The target was a Wadjet protein JetD C-terminal domain-containing protein from Betaproteobacteria, with this sequence: MRRVFRVVDFNSALLPGGKDQDITVSHDTFSCLDPRVSRVFITENEVNFLAFPDLEDSLVIFGGGYGFDMLQQAQWLHTKVVYYWGDLDTHGFATLDQLRNHLPHAVSFLMDSATLMAHREQWVTEPQPILRDLPRLTLQERAVYDSIRWQRLQDNVYVRLEQERISFGWLMQALNDIRLFTP

The starting design was a 66-residue minibinder: NSDSERRLRKIEEMFEELKKQGLTPADVDYLRDELIAQIRESDDPDNRRHAKKVIKALYRYVRDRQ

A model of the two together, with the target as the first chain:
Amino acid sequence: MRRVFRVVDFNSALLPGGKDQDITVSHDTFSCLDPRVSRVFITENEVNFLAFPDLEDSLVIFGGGYGFDMLQQAQWLHTKVVYYWGDLDTHGFATLDQLRNHLPHAVSFLMDSATLMAHREQWVTEPQPILRDLPRLTLQERAVYDSIRWQRLQDNVYVRLEQERISFGWLMQALNDIRLFTP
Amino acid sequence: NSDSERRLRKIEEMFEELKKQGLTPADVDYLRDELIAQIRESDDPDNRRHAKKVIKALYRYVRDRQ
Repeated sequence: MRRVFRVVDFNSALLPGGKDQDITVSHDTFSCLDPRVSRVFITENEVNFLAFPDLEDSLVIFGGGYGFDMLQQAQWLHTKVVYYWGDLDTHGFATLDQLRNHLPHAVSFLMDSATLMAHREQWVTEPQPILRDLPRLTLQERAVYDSIRWQRLQDNVYVRLEQERISFGWLMQALNDIRLFTP
Repeated sequence: NSDSERRLRKIEEMFEELKKQGLTPADVDYLRDELIAQIRESDDPDNRRHAKKVIKALYRYVRDRQ
């Protein structure tokens, strides 16, 4: 099976004259891109990829889980601000940890304590948690990960907040905050 | 296919009607979820394209009010 990335080009960063282009590219093509954006969002949730809000100076990538070595080979990514958006559960943090092995500068997006606590009504149970130490998490990310894996949020529950359950208002505020800090 | 088109038209009509009163956060999440379902499930490329346009209009509506 051929390895591909799906990319949303919001405003002609890859294709002239196009807006909101959903493009499928091969691994080799992906590594040779030169997108004129400052920010890249990597999401593993198809819902969030398909419905990601328009954002200037940005690109969204959906890889389907297992292409981090291919992402590392794309030299242009190493000069961008890279946001990773995964589920707020132990597997989401494990994936972030793995991504940072390849892209050490990646920044978690909406995987923080405030997001988790603002969406308590959307919490579900993670069925097969990861319990090992994750050495490439920040202090704040580790605090959230530990609260989940050590069941400190609800007795005998591995709390999970699926990324598509984050309210749209919360998402839009976070994106607006990113826009305000554009270098 | 024609069932999906009718559902999308109803979603779009609901969006336009609710805009007159101001969408609540619950309205936005409901409409988003319905539109995403249309994007994921419809076999008709035109229907999927239309649903994506409507969801982007919803997002612009929300952004403009912040």

The site on the target included two helical stretches, one carrying V47, L50 and A51 and the other E164, R165, F168 and M172, along with loop residues such as P53 and D54 and the strand residue D20. All structures and binding outcomes described here were computed, not measured. The starting design could not be placed reliably on the target and served as the first running best.

Round 1 tested K56Y in helix 3 of the binder, where the lysine had no assignable contacts. Incorporating K56Y was predicted to reduce affinity. The variant also lacked a reliable pose, so no contact could explain the decline.

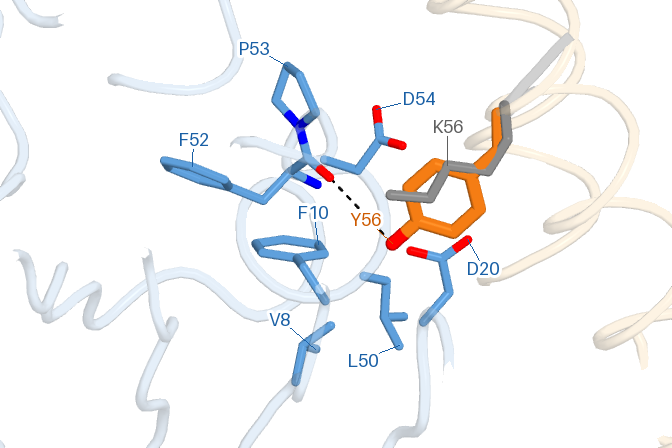
K56Y near target D20, L50, F52 and D54, with the old side chain gray, the new one orange and target residues blue. Dashes in these pictures mark polar contacts in a single prediction; only those that persist from model to model count as bonds in the text.

Round 2 combined N47V+Y59Q, both in helix 3 and neither with known partners beforehand. The variant was predicted to be affinity-enhancing and became the running best. The binder now had a defined pose, with Q59 hydrogen-bonded to the backbone of target A51 and resting against target P53 and F168. The binder's V47 made no consistent contact. Glutamine plausibly supplied a polar anchor, although neither mutation was tested alone.

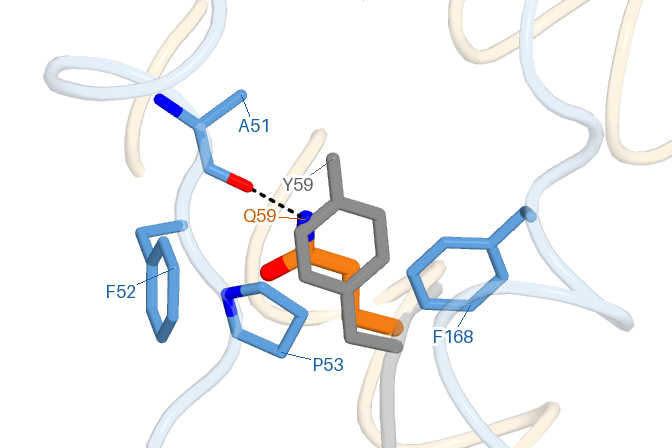
Y59Q with target A51, F52, P53 and F168.

Round 3 introduced D29A+I36R into helix 2. Binder D29 had touched target S167 and hydrogen-bonded to the backbone of F168, while I36 lay against target V47 and A51. After these mutations, predicted affinity was far lower, and the pose became unreliable. Losing the hydrogen bond, placing a charge on a nonpolar patch, or both could have been responsible.

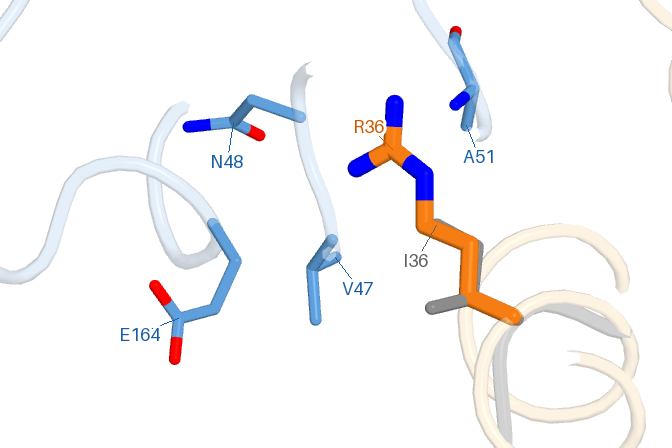
I36R laid onto the earlier design's pose, with target V47, N48, A51 and E164.

Round 4 made K52I in helix 3, where the lysine only grazed target D20, D22 and L50. The K52I form was predicted to grip the target far more tightly and became the running best. I52 settled against target L50, and helix 2 rearranged its contacts. Binder R32 gained contact with target R165 and a hydrogen bond to the I166 backbone, and I39 reached target V47, while D29 let go and I36 left target A51. A nonpolar neighbor probably suited L50 better, though the gain may have owed as much to the rearrangement.

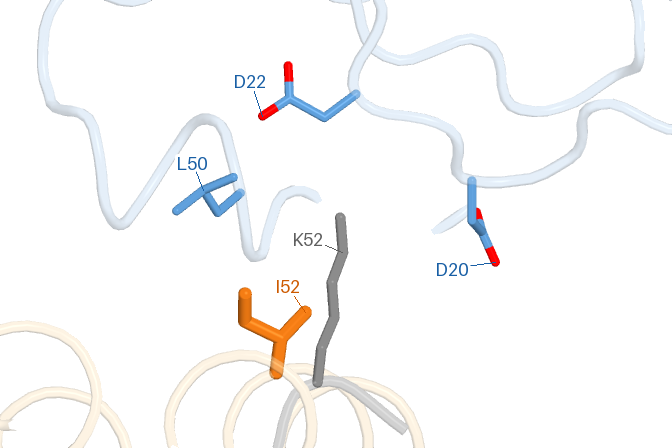
K52I with target D20, D22 and L50.

Round 5 tested V28K in helix 2, where the valine lay against target F168. Predicted affinity for V28K was severely compromised. No dependable pose remained, suggesting that a long, charged side chain could not replace a compact hydrophobic one at this aromatic ring.

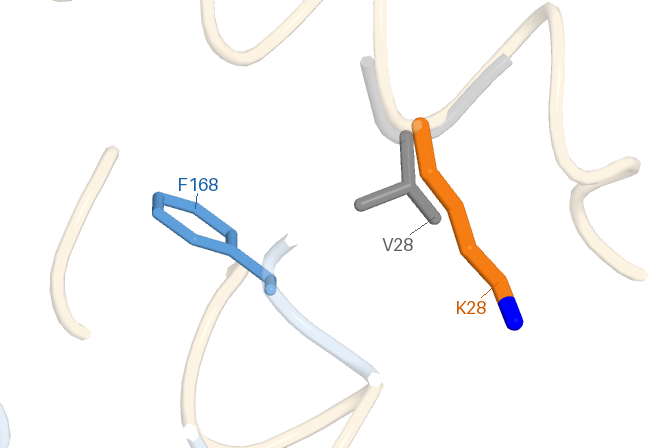
V28K laid onto the earlier design's pose, with target F168.

Round 6 concerned I36F, at a helix 2 position touching target V47 and E164. The mutation was predicted to help binding, and the variant became the running best. F36 kept both partners and added target F168, although binder R40 lost its packing against E164. The larger ring apparently bridged the two helical stretches of the site more fully than isoleucine had.

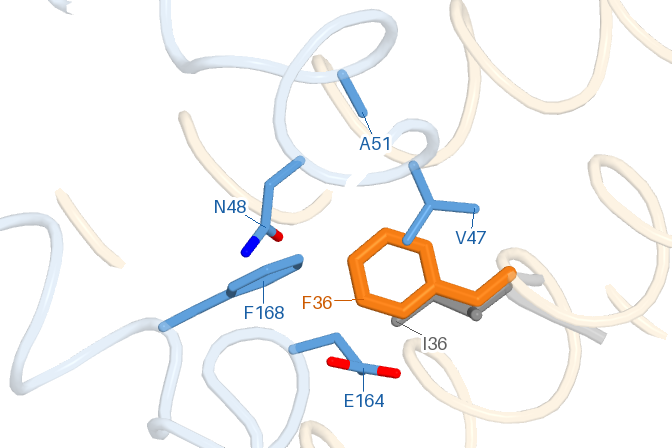
I36F with target V47, N48, A51, E164 and F168.

Round 7 made D33A in helix 2, where the aspartate formed a salt bridge with target R165. Incorporating D33A was predicted to leave affinity about the same, and the running best was retained. A33 had no lasting partner, and binder R32 drew away from target R165 and I166, while D29 regained target S167 and F168. The salt bridge seemed dispensable, perhaps because these alternative contacts compensated.

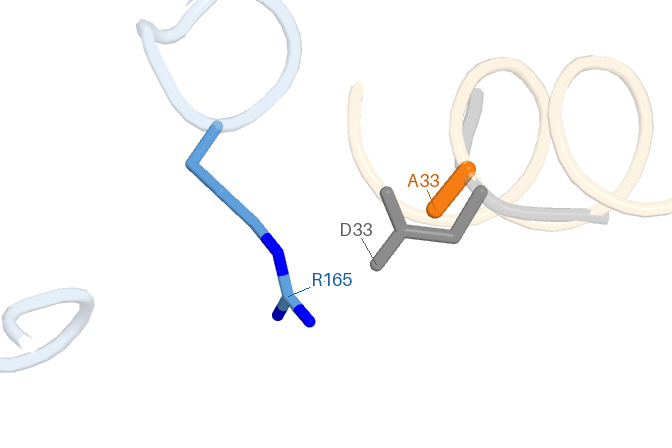
D33A with target R165.

Round 8 paired R32H+D43E. In helix 2, R32 had hydrogen-bonded to the backbone of target R165 and I166 and lain against R165 and F168, despite the like charge of R165; the loop residue D43 had no regular contact. The variant was predicted to be affinity-lowering. H32 retained only F168, and E43 found no partner. Binder R60 gained a salt bridge with target D54, but D33 lost its own, and F36 and I55 both left F168. Histidine may have been too short to anchor the helix, although D43E could have contributed.

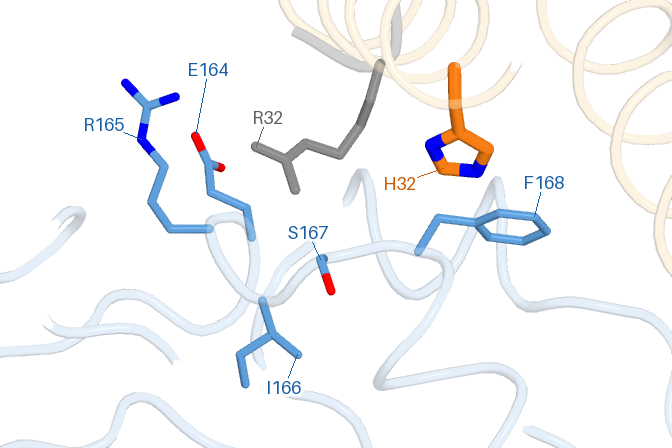
R32H with target E164, R165, I166, S167 and F168.

Round 9 combined F36I+R63M. Binder F36 had spanned target V47, E164 and F168, while R63, in helix 3, hydrogen-bonded to the backbone of target D54 and touched M172. After these mutations, predicted affinity was lower. I36 reached only target V47, M63 kept only M172, and binder R32 loosened as D29 re-engaged. Since round 6 had favored phenylalanine, its removal was a likely cause, but this pair alone could not establish that.

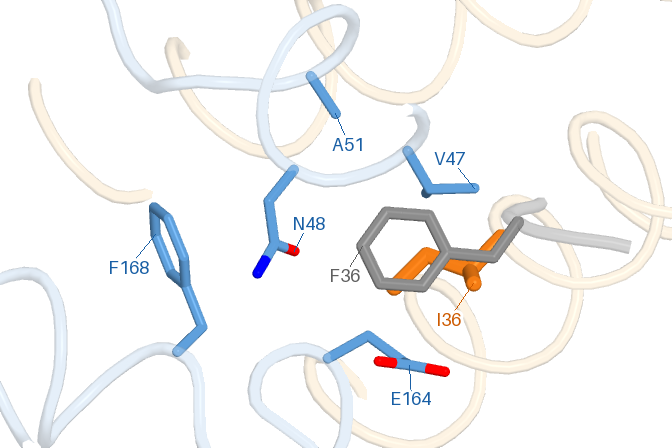
F36I with target V47, N48, A51, E164 and F168.

Round 10 tested I39Y in helix 2, where the isoleucine touched target V47. The I39Y form was predicted to grip the target less tightly. Y39 kept V47, added target E46 and L50, and hydrogen-bonded to E46, but binder R32 again loosened in favor of D29. A similar exchange had been tolerated in round 7, so the contacts did not clearly explain the decline.

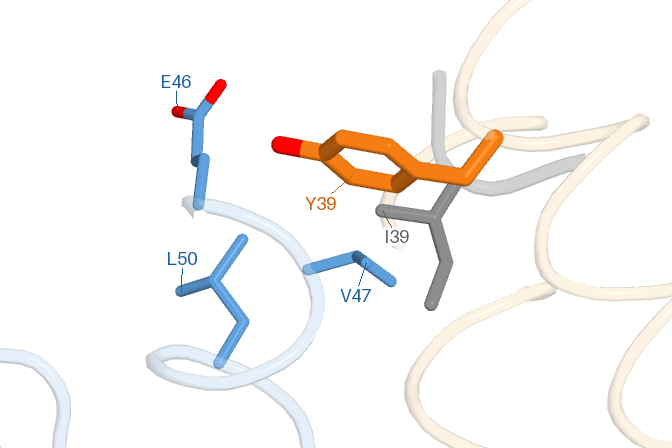
I39Y with target E46, V47 and L50.

Round 11 introduced R48N+V62I into helix 3. Binder R48 had no persistent target contact, whereas V62 lay against target F168 and M172. Predicted affinity for the pair was heavily compromised. N48 likewise had no partner, I62 kept F168 but lost M172, and binder D29 touched target S167. Isoleucine may have crowded a snug position, or asparagine may have weakened the helix; the effects could not be separated.

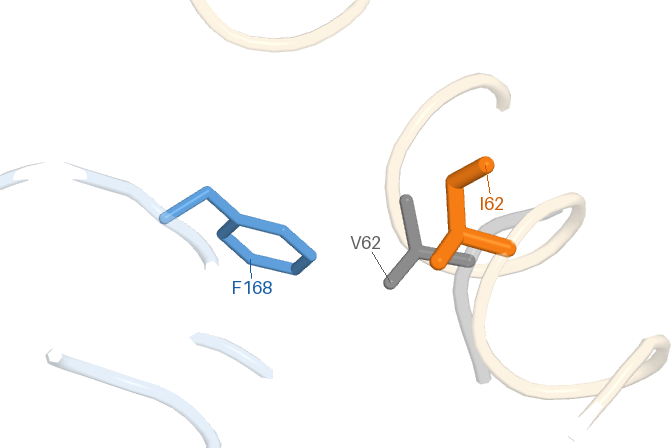
V62I with target F168, the old binder laid onto the new pose.

Round 12 turned to I52V, in helix 3, where the isoleucine now only brushed target L50. The mutation was predicted to hurt binding. V52 sat against L50, but binder V62 lost target M172. The local contact did not account for the result, and valine, which favors helices less than isoleucine does, may have altered how helix 3 was seated.

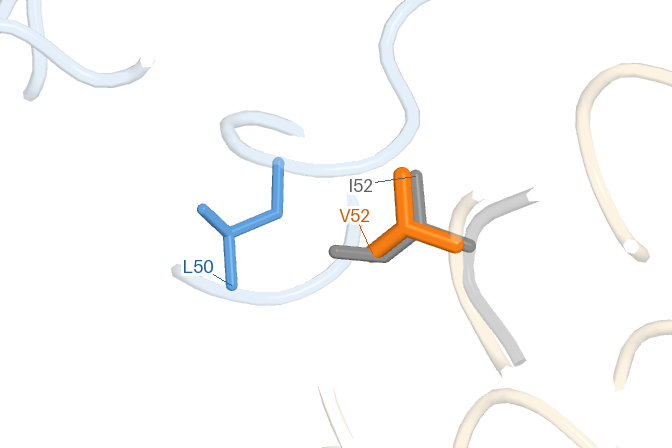
I52V with target L50.

Round 13 made I55F in helix 3, where the isoleucine fitted against target A51 and F168. Incorporating I55F was predicted to reduce affinity sharply. The variant could not be placed with confidence. This position probably lacked room for the aromatic ring that position 36 had accommodated.

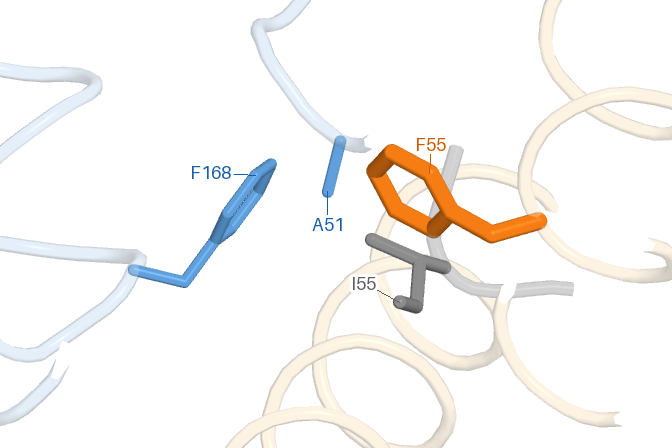
I55F with target A51 and F168.

Round 14 paired R32H+R63Q. Binder R32 had engaged target R165, I166 and F168, and R63 had engaged target D54 and M172. The variant was predicted to be affinity-lowering. Q63 preserved both interactions, whereas H32 kept only F168. As in round 8, binder R60 paired with target D54, D33 lost its salt bridge, and F36 and I55 left F168; binder R40 also approached the like charge of target R165. The recurring pattern implicated histidine, although R32H was never tested alone.

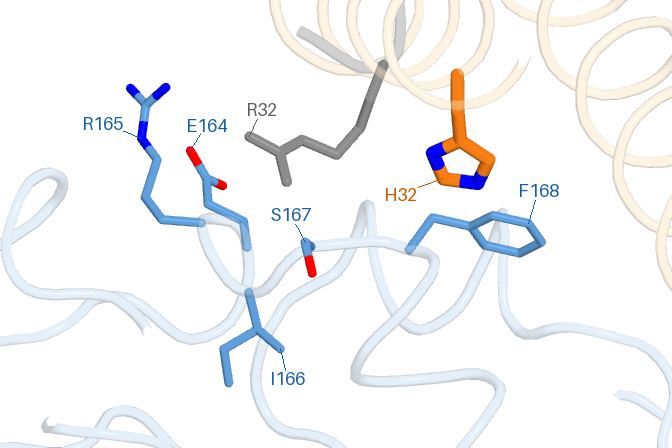
R32H with target E164, R165, I166, S167 and F168.

Round 15 tested R63E, replacing the arginine that bonded to the backbone of target D54 and touched M172. After R63E, predicted affinity was lower. E63 kept M172 without the hydrogen bond, binder F36 left target F168, and R32 withdrew from target R165 as D29 returned. A negative charge near the acidic D54 was plausibly unfavorable.

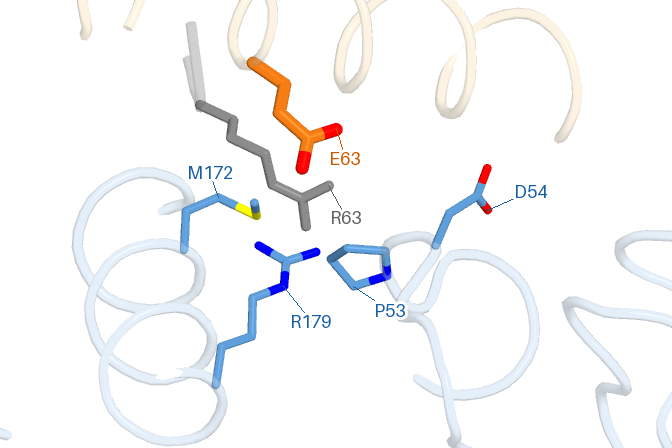
R63E with target P53, D54, M172 and R179.

Round 16 examined R63M alone, starting from the same contacts with target D54 and M172. The R63M form was predicted to grip about as tightly, and the running best was retained. M63 touched M172 without the hydrogen bond, while binder V62 and Q66 lost M172. The bond therefore seemed expendable, which pointed to charge as the problem in round 15 and to F36I in round 9.

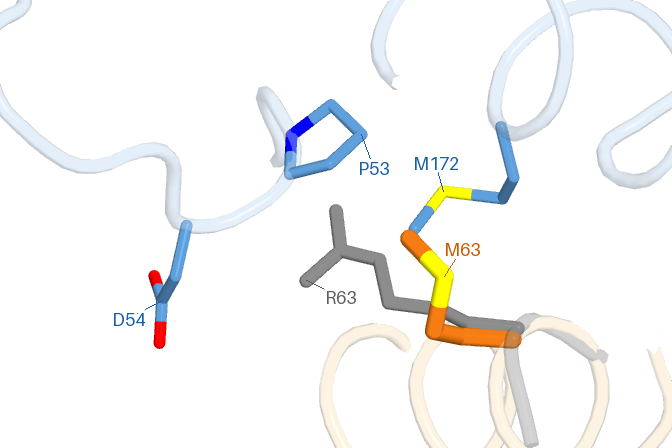
R63M with target P53, D54 and M172.

Round 17 made R32I, at the arginine that bonded to the backbone of target R165 and I166 and lay against R165 and F168. Predicted affinity for R32I was severely compromised. I32 touched only F168, binder F36 and I55 lost that ring, and R40 left target V47. New contacts from D29, and from F36 to target A51, did not compensate. As with histidine, the shorter side chain apparently failed to maintain the packing around F168.

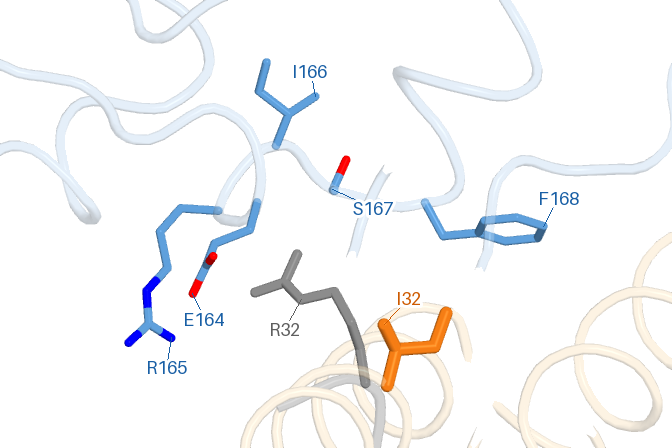
R32I with target E164, R165, I166, S167 and F168.

The best design overall was that of round 6, carrying I36F+N47V+K52I+Y59Q. It had a confidently modelled interface and was predicted to bind far better than the start: NSDSERRLRKIEEMFEELKKQGLTPADVDYLRDELFAQIRESDDPDVRRHAIKVIKALQRYVRDRQ

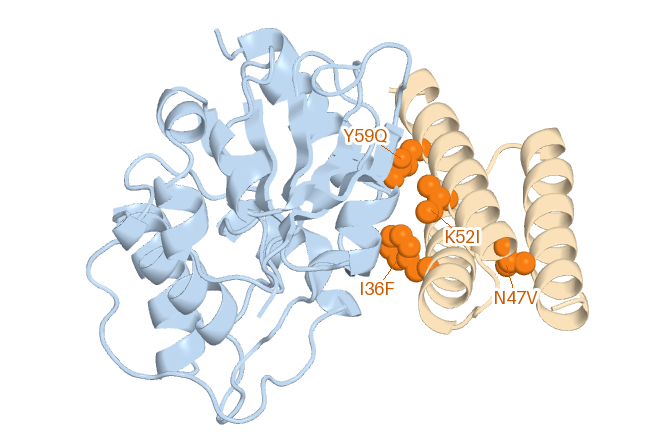
The final complex, with the target pale blue, the binder pale orange and side chains that differ from the start as orange spheres.

Taken together, the predictions favored a close-fitting, largely hydrophobic cradle for target F168, formed by binder V28, F36, I55, L58 and V62. Position 36 did best with an aromatic ring that also reached target V47, whereas isoleucine was preferred at 39, 52 and 55. Around this core, the predictions favored arginine at 32, reaching the backbone of target R165 and I166, and were consistent with glutamine at 59 anchoring to the backbone of target A51. Binder K56 formed modelled salt bridges with target D20 and D54, and R40 with target E164, but their value was not established. Position 33 tolerated alanine, and position 63 accepted either arginine or methionine against target M172.

The changes to avoid, according to the predictions, were lysine at 28, aromatic bulk at 39 or 55, shorter side chains at 32 or 52, and negative charge at 63. Arginine at 36 and isoleucine at 62 remained suspect, having been tested only alongside other mutations.